Interviewer: The target is the chaperone NapD from Planctomycetota: MPLLFGEASAVPISGLIVTFQSSVAEHSNTIAVLRKIPEIDIGESAGSKLAIVIDSETKRRDQEIWDTVQQLPGVIDLAVAMVAFDEDHQAN

The starting nanobody, numbered sequentially, is: QVQLVESGGGLAKPGGSLRLSCVATGTISRIVVMGWYRQAPGKDRELVAEIFGKYLINYADSVKGRFTISRDDAKNAVYLQMSDLKSEDTAVYYCNIHASVRNDEGNEIEEYWGQGTRVTVSS

Modelled complex:
């Protein structure tokens, strides 16, 4: 009989592209708010697009961060660019 | 133009409870972040709790499980329910918001601070 245990889902590390309504350089105050969110690492920008990485402990936390970022002033889109699981990630 | 009025501080015994309130008044279009910081004598101001939008909440490790932050957008208010108080919670508590005012482009977020409310926890 095969084992039927699903893995308790680790929430994947998500690479996202944030699209602003104008150049990223014009949204420094929104970017400062992003920096306050500990699960977010801010990556490179180009034009109106900013790469971020989100590494959340739970699916609920991940969804809350997604919803928050999507509603920040100047943000018009948030799209998944990459999804990865990090088996070495520490839960502390 | 924007003013933050804190209330609810005071004296408590260890294990006791207090509820802090902060109301933002003035011309405010949208409040993006609301939170509480504290400063004990001889220490730097530190984050206690903050709430982004409706649901995303951060707590300092030292208060997790004992303090609960909430916001009421209709009143432009933020609250801190403090339970199981300890002597190390003694500090001046400051309300802090990041808010967008009447700039319709949504790029103008400014930071505002209250004058503080003192919390003393002693036997």
């Amino acid at each position: 009989m095969p084992l039927l245990f699903g893995e308790a889902s680790a929430v994947p590390i998500s690479g996202l592209i944030v699209t602003f309504q104008s150049s990223v350089a014009e949204h420094s105050n929104t970017i400062a708010v992003l920096r306050k969110i500990p699960e977010i690492d801010i990556g490179e920008s180009a034009g109106s697009k900013l790469a971020i990485v989100i590494d959340s402990e739970t699916k609920r936390r991940d969804q809350e961060i997604w919803d928050t970022v999507q509603q920040l002033p100047g943000v018009i889109d948030l799209a998944v660019a990459m999804v990865a699981f990090d088996e070495d990630h520490q839960a502390n | 133009q924007v003013q933050l009025v804190e209330s609810g501080g005071g004296l408590a015994k260890p294990g006791g409870s207090l509820r802090l309130s902060c109301v933002a008044t003035g011309t405010i279009s949208r409040i993006v972040v609301m939170g509480w910081y504290r400063q004990a004598p001889g220490k730097d101001r530190e984050l206690v709790a903050e709430i982004f939008g409706k649901y995303l909440i951060n707590y300092a490790d030292s208060v997790k499980g004992r303090f609960t932050i909430s916001r009421d957008d209709a009143k432009n208010a933020v609250y801190l329910q403090m339970s199981d108080l300890k002597s190390e919670d003694t500090a001046v508590y400051y309300c802090n918001i990041h808010a967008s005012v009447r700039n319709d482009e949504g790029n103008e977020i400014e930071e505002y601070w209250g004058q503080g409310t003192r919390v003393t926890v002693s036997s």

Every structure and binding outcome here comes from prediction rather than measurement.

Is binding lost with R30→H + F52→E?

Designer: Yes, predicted binding declines sharply. In the starting design, our template, CDR1's R30 hydrogen-bonds to the backbone of target Q71, and CDR2's F52 rests against target V33, K36 and I37. This candidate has no reliable pose. Putting a charge on that largely greasy patch is a plausible cause, though the shorter histidine may also contribute.

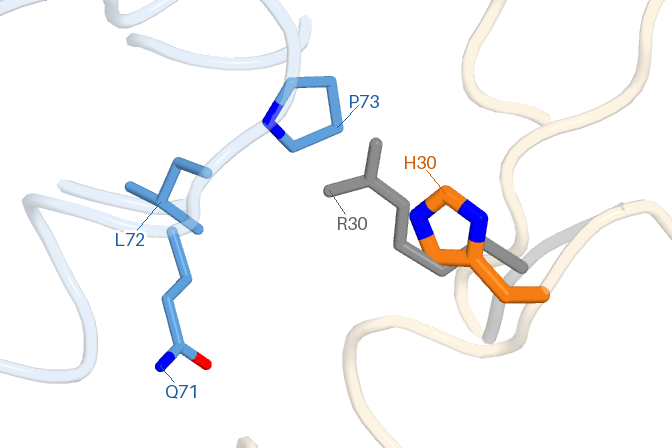
R30→H overlaid on the template's pose near target Q71, L72 and P73, with the old side chain gray, the new orange and the target blue. Only one of the repeated predictions is pictured each time, with dashes for its possible hydrogen bonds; the description keeps to bonds found in a majority of the models.

Interviewer: Does N107→D + E108→V give better affinity than the template has?

Designer: No, poorer predicted affinity. Both CDR3 residues only graze the target, around its N29, and neither replacement holds a steady contact. Such faint contacts explain little of the decline.

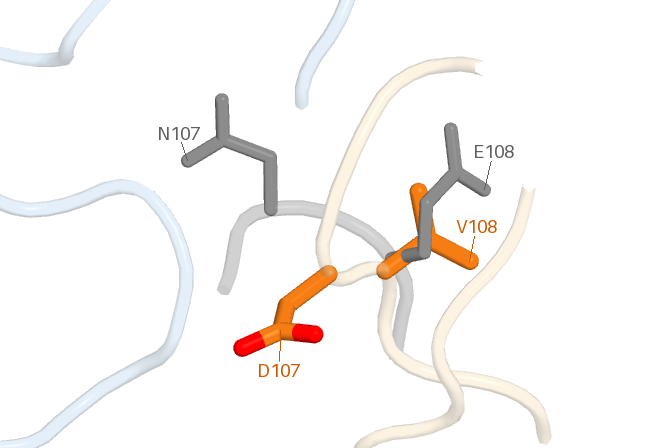
N107→D + E108→V, with the old binder overlaid on the new pose and no target residue near enough to draw.

Interviewer: Does G53→I + E105→G leave binding intact?

Designer: Yes, and it's predicted to improve. In CDR3, E105 only brushes target Q21, whereas glycine hydrogen-bonds to it through the backbone, perhaps helped by its flexibility. In CDR2, I53 just reaches target Q71, and the neighboring K54 settles against target D67, T68 and Q71. Either substitution could be responsible, and both enter the template.

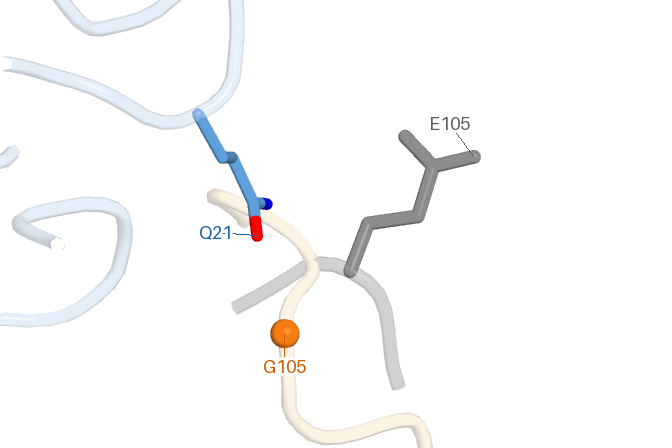
E105→G beside target Q21.

Interviewer: Does R30→E + N58→D make it bind better?

Designer: No, it's predicted to bind much worse. Binder R30 loses its hydrogen bond to target Q71. CDR2's N58 bonds to target R61 and the backbone of target K36, but aspartate scarcely meets either, despite its complementary charge. Unlike asparagine, it cannot donate a hydrogen bond to a backbone carbonyl, which may matter.

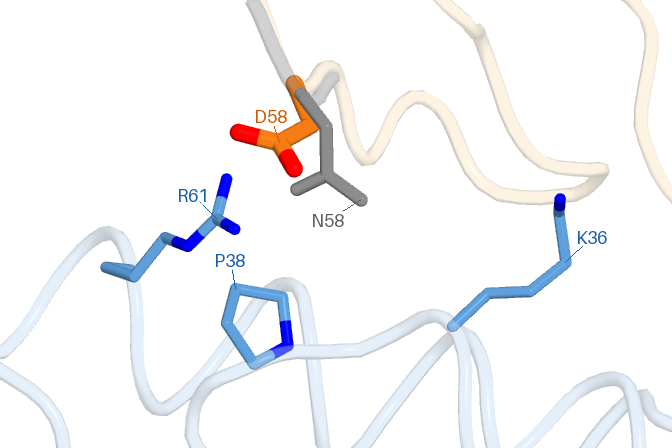
N58→D with target K36, P38 and R61.

Interviewer: Which direction does binding move with E50→K + F52→N?

Designer: Steeply downward in the prediction. CDR2's E50 forms a salt bridge with target K36, so lysine would set like charges together. Asparagine also removes F52's broad cover over target V33, I37 and T68. No dependable pose emerges, so these explanations are inferences.

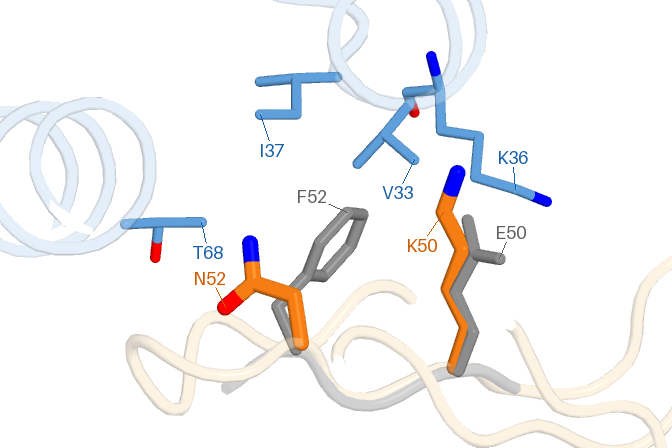
E50→K + F52→N overlaid on the template's pose near target V33, K36, I37 and T68.

Interviewer: Is binding lost with I53→S + L56→F?

Designer: Yes, modelled binding falls a long way. CDR2's L56 nestles among target I37, R61, E64, I65 and T68, and phenylalanine touches the same set. Serine gives up I53's slight touch on target Q71, while binder K54 comes off target D67 and T68. The larger ring or the smaller serine may shift the loop.

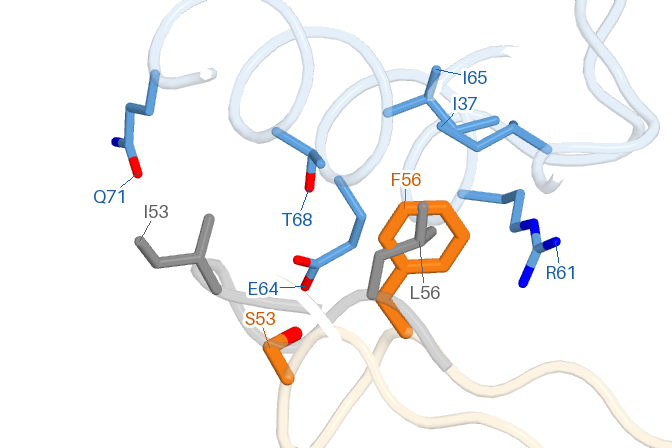
I53→S + L56→F with target I37, R61, E64, I65, T68 and Q71.

Interviewer: Does N58→R + H98→R give better affinity than the template?

Designer: No, far poorer predicted affinity. Binder N58 bonds to target K36 and R61, and CDR3's H98 lies against that same lysine. The arginines bring bulk and positive charge to an already positive patch, which may be why no convincing pose appears.

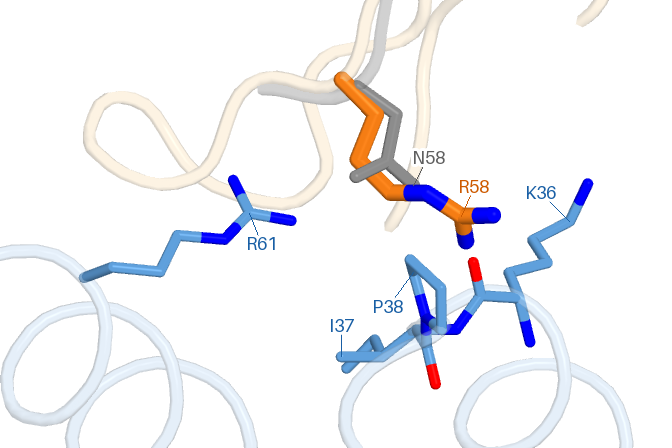
N58→R overlaid on the template's pose near target K36, I37, P38 and R61.

Interviewer: Does G106→Q + I109→A leave binding intact?

Designer: Yes, and the prediction improves. Where CDR3's G106 hardly reaches the target, glutamine lies against target Q21 and hydrogen-bonds to target S22. A109 keeps the backbone bond to target N29, which needs no large side chain. It lets go of target P73, but binder S100 now packs there. The pair joins the template, with the credit undivided.

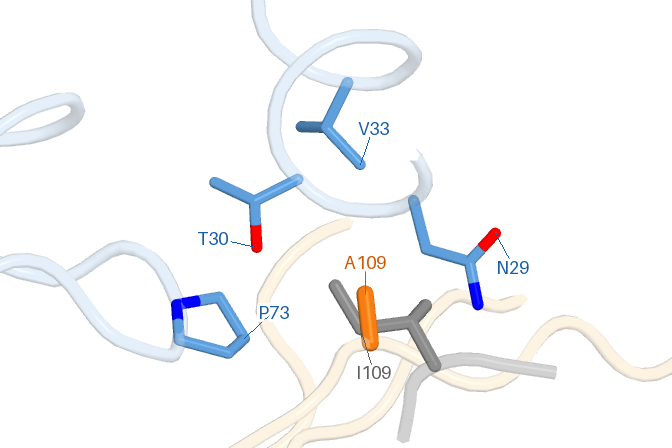
I109→A with target N29, T30, V33 and P73.

Interviewer: Does F52→H + N96→S make it bind better?

Designer: No, computed binding is much worse. N96, at the base of CDR3, only skims target K36, while F52 is a central contact, and the candidate lacks a trustworthy pose. I suspect histidine is too polar to stand in for phenylalanine, though serine's part is unresolved.

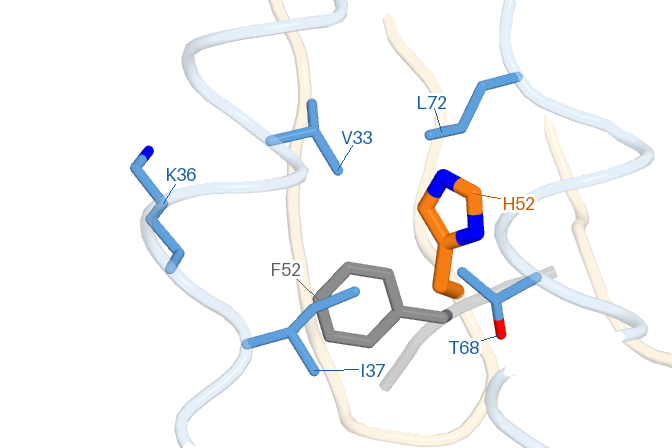
F52→H with target V33, K36, I37, T68 and L72.

Interviewer: Which way does binding move with V33→I + E108→S?

Designer: Far downward, as modelled. The binder's V33, in CDR1, lightly touches the target's V33 and K36. Isoleucine packs against both, but binder H98 loses its hold on them, suggesting crowding. Binder position 108 stays marginal beside target P73, so the contacts say little about serine's role.

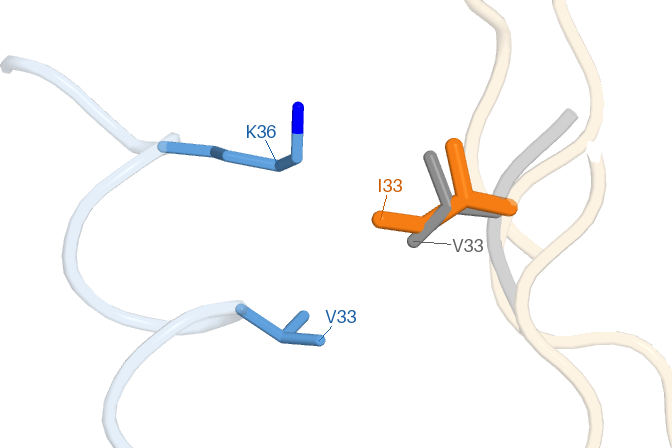
Binder V33→I with target V33 and K36.

Interviewer: Is binding lost with K54→D + H98→K?

Designer: Yes, predicted binding declines heavily. Binder K54 lies along target D67, T68 and Q71, so aspartate would face another acid. Lysine at binder position 98 would likewise face target K36. Either repulsion could explain why the candidate finds no reliable pose.

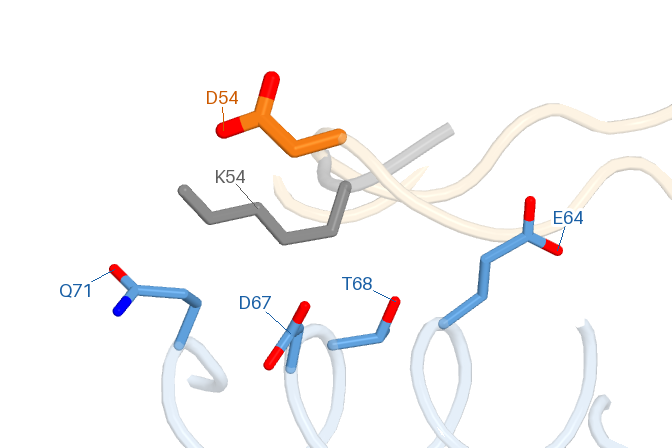
K54→D overlaid on the template's pose near target E64, D67, T68 and Q71.

Interviewer: Does K54→G + N107→D give better affinity than the template?

Designer: Yes, better predicted affinity. Glycine trades the lysine's packing for a backbone hydrogen bond to target T68, and binder I53 now rests on T68 too. D107 keeps the asparagine's backbone bonds to target Q21 and G74, adding packing and further hydrogen bonding with Q21. N107→D also appeared in an earlier, poorer candidate, so its value may depend on context. Both substitutions enter the template.

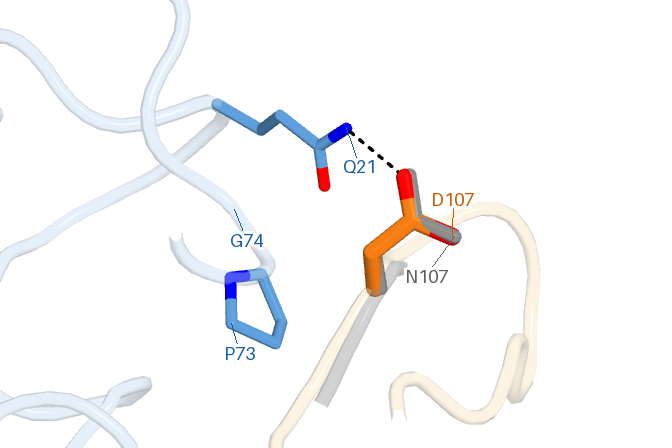
N107→D with target Q21, P73 and G74.

Interviewer: Does L56→I + I57→R leave binding intact?

Designer: No, it's predicted to impair binding badly. Isoleucine at binder position 56 picks up target T68 but loses target R61, and R57 lacks the backbone hydrogen bond that I57 makes to R61. Binder D107 also loosens on target Q21. CDR2 seems to need a precise fit against that arginine.

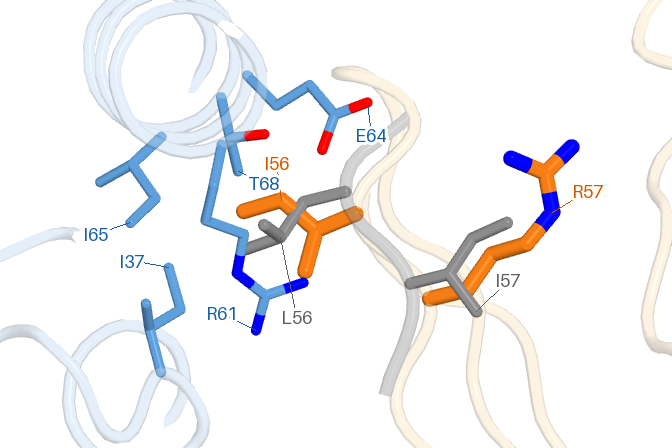
L56→I + I57→R with target I37, R61, E64, I65 and T68.

Interviewer: Does Y55→N + L56→I make it bind better?

Designer: No, again much worse in the prediction. Binder position 55 only grazes target E64 and T68 with either side chain. I56 again loses target R61, and the backbone bond from binder I57 disappears even though I57 is unchanged. That points toward isoleucine's branching at 56, although it never appears alone.

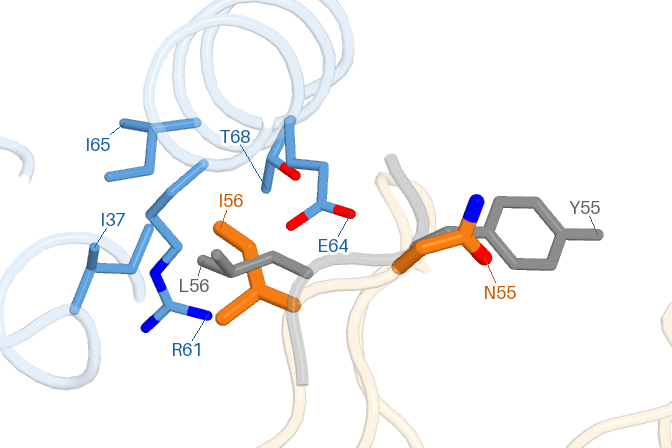
Y55→N + L56→I with target I37, R61, E64, I65 and T68.

Interviewer: Which direction does binding move with V32→A + A109→E?

Designer: Nowhere much; predicted binding stays about flat. CDR1's A32 keeps target P73 and swaps target L72 for target V33. E109 hydrogen-bonds to target H27 and T30, but the backbone bond to target N29 goes, as do bonds from binder Q106 and D107. Gains and losses appear to cancel, and the template stands.

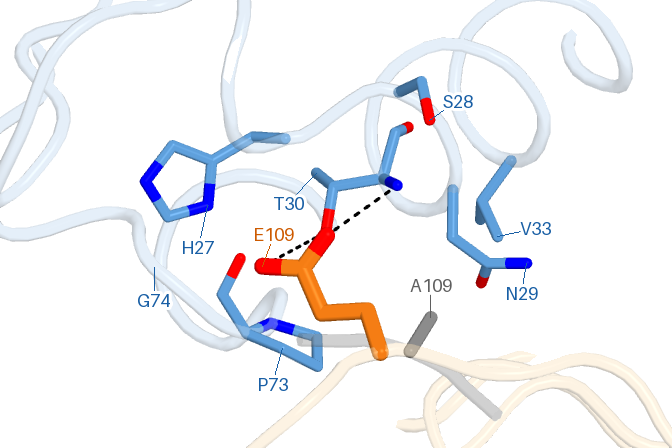
A109→E with target H27, S28, N29, T30, V33, P73 and G74.

Interviewer: Is binding lost with Y55→G + N58→K?

Designer: Yes, computed binding declines. Binder position 55 remains peripheral. K58 keeps the hydrogen bond to the backbone of target K36 but loses the one to target R61, plausibly because lysine can donate hydrogen bonds but not accept them. Binder F52 also slips off target V33.

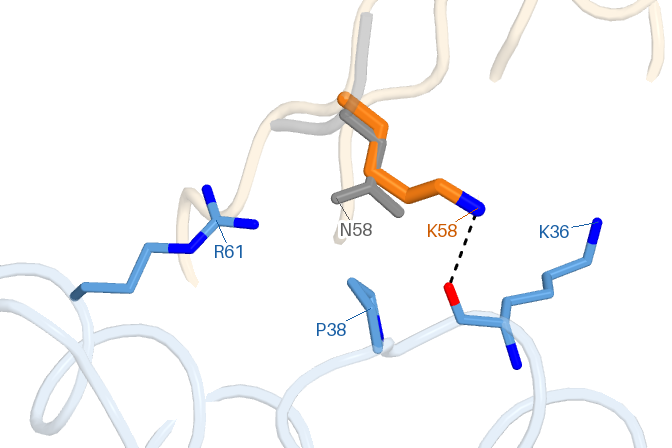
N58→K with target K36, P38 and R61.

Interviewer: Does E50→P + H98→T give better affinity than the template?

Designer: No, poorer predicted affinity. Proline removes the salt bridge to target K36, threonine reaches target V33 but no longer K36, and the framework's Y37 loses its hydrogen bond to that lysine. The drop is milder than in candidates with positive residues at these positions, perhaps because nothing new repels K36.

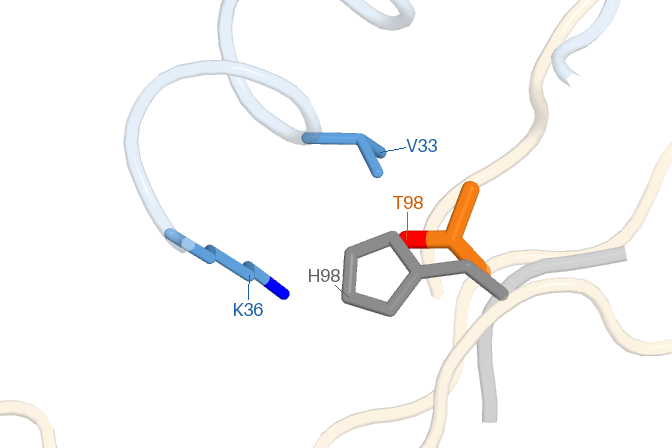
H98→T with target V33 and K36.

Interviewer: Does G54→W + N58→Y leave binding intact?

Designer: No, the prediction shows severe impairment. W54 lies on target D67 and Q71 but forfeits the backbone bond to target T68. Y58 reaches target P38 and hydrogen-bonds to target E39, giving up the bonds to target K36 and R61. The large rings find new contacts, apparently at the expense of a close fit.

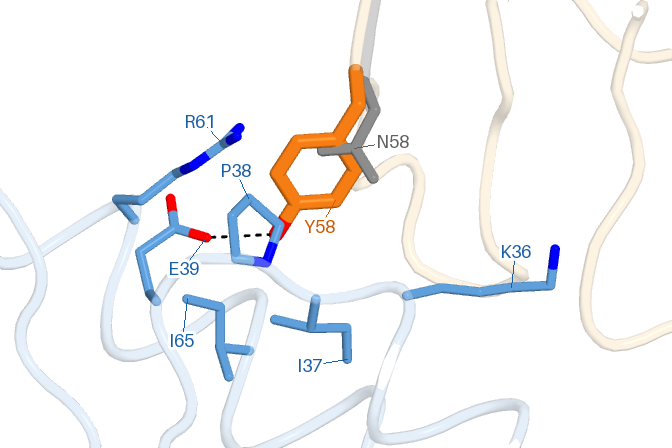
N58→Y with target K36, I37, P38, E39, R61 and I65.

Interviewer: Does L56→W + D107→E make it bind better?

Designer: No, it's expected to bind far worse. W56 leaves target E64 and I65 for target P38, and binder I57 and N58 lose their hydrogen bonds, suggesting that tryptophan is too large for this hollow. The longer E107 keeps a backbone bond to target Q21 but loses the one to target G74.

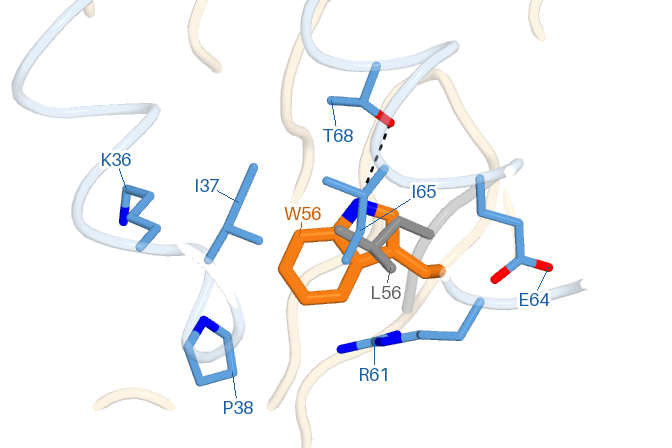
L56→W with target K36, I37, P38, R61, E64, I65 and T68.

Interviewer: Which design comes out best overall?

Designer: The template carrying G53→I + K54→G + E105→G + G106→Q + N107→D + I109→A. It has a confidently modelled interface and far better predicted binding than the start.

Its sequence is: QVQLVESGGGLAKPGGSLRLSCVATGTISRIVVMGWYRQAPGKDRELVAEIFIGYLINYADSVKGRFTISRDDAKNAVYLQMSDLKSEDTAVYYCNIHASVRNDGQDEAEEYWGQGTRVTVSS

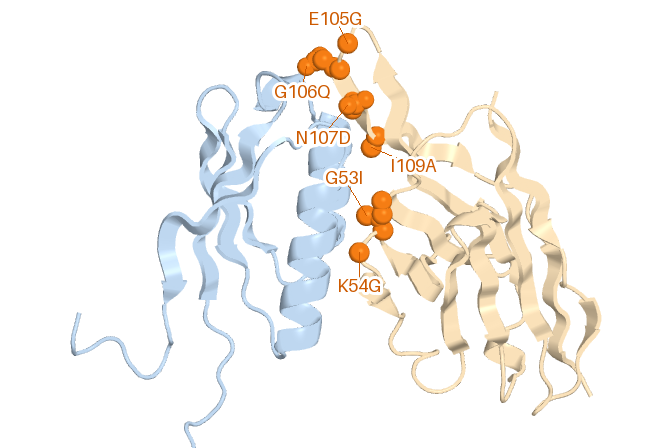
The whole final complex, with the target pale blue, the binder pale orange and side chains that differ from the start as orange spheres.

Interviewer: What does this target want from a binder?

Designer: Substitutions come in pairs here, so individual preferences are inferred. The predictions favor surrounding target K36 with an acid at binder position 50, a hydrogen-bonding tyrosine at 37 and histidine at 98. They favor phenylalanine at 52 over target V33 and I37, and leucine at 56 between target I37 and I65. The binder's I57 backbone and N58 amide should hold target R61, while I53 and G54 fit closely against target T68. Binder R30 and V32 cover the stretch from target Q71 to P73.

In CDR3, they favor small residues at 105 and 109, though 109 appears tolerant, with polar Q106, D107 and E108 meeting the target around Q21, S22, E26 and T30. Backbone bonds to target N29 and G74 help seat that loop.

They disfavor positive charges facing target K36 or R61, polar replacements for binder F52, a differently shaped side chain at 56, and added bulk that gains contacts while displacing the hydrogen bonds around it.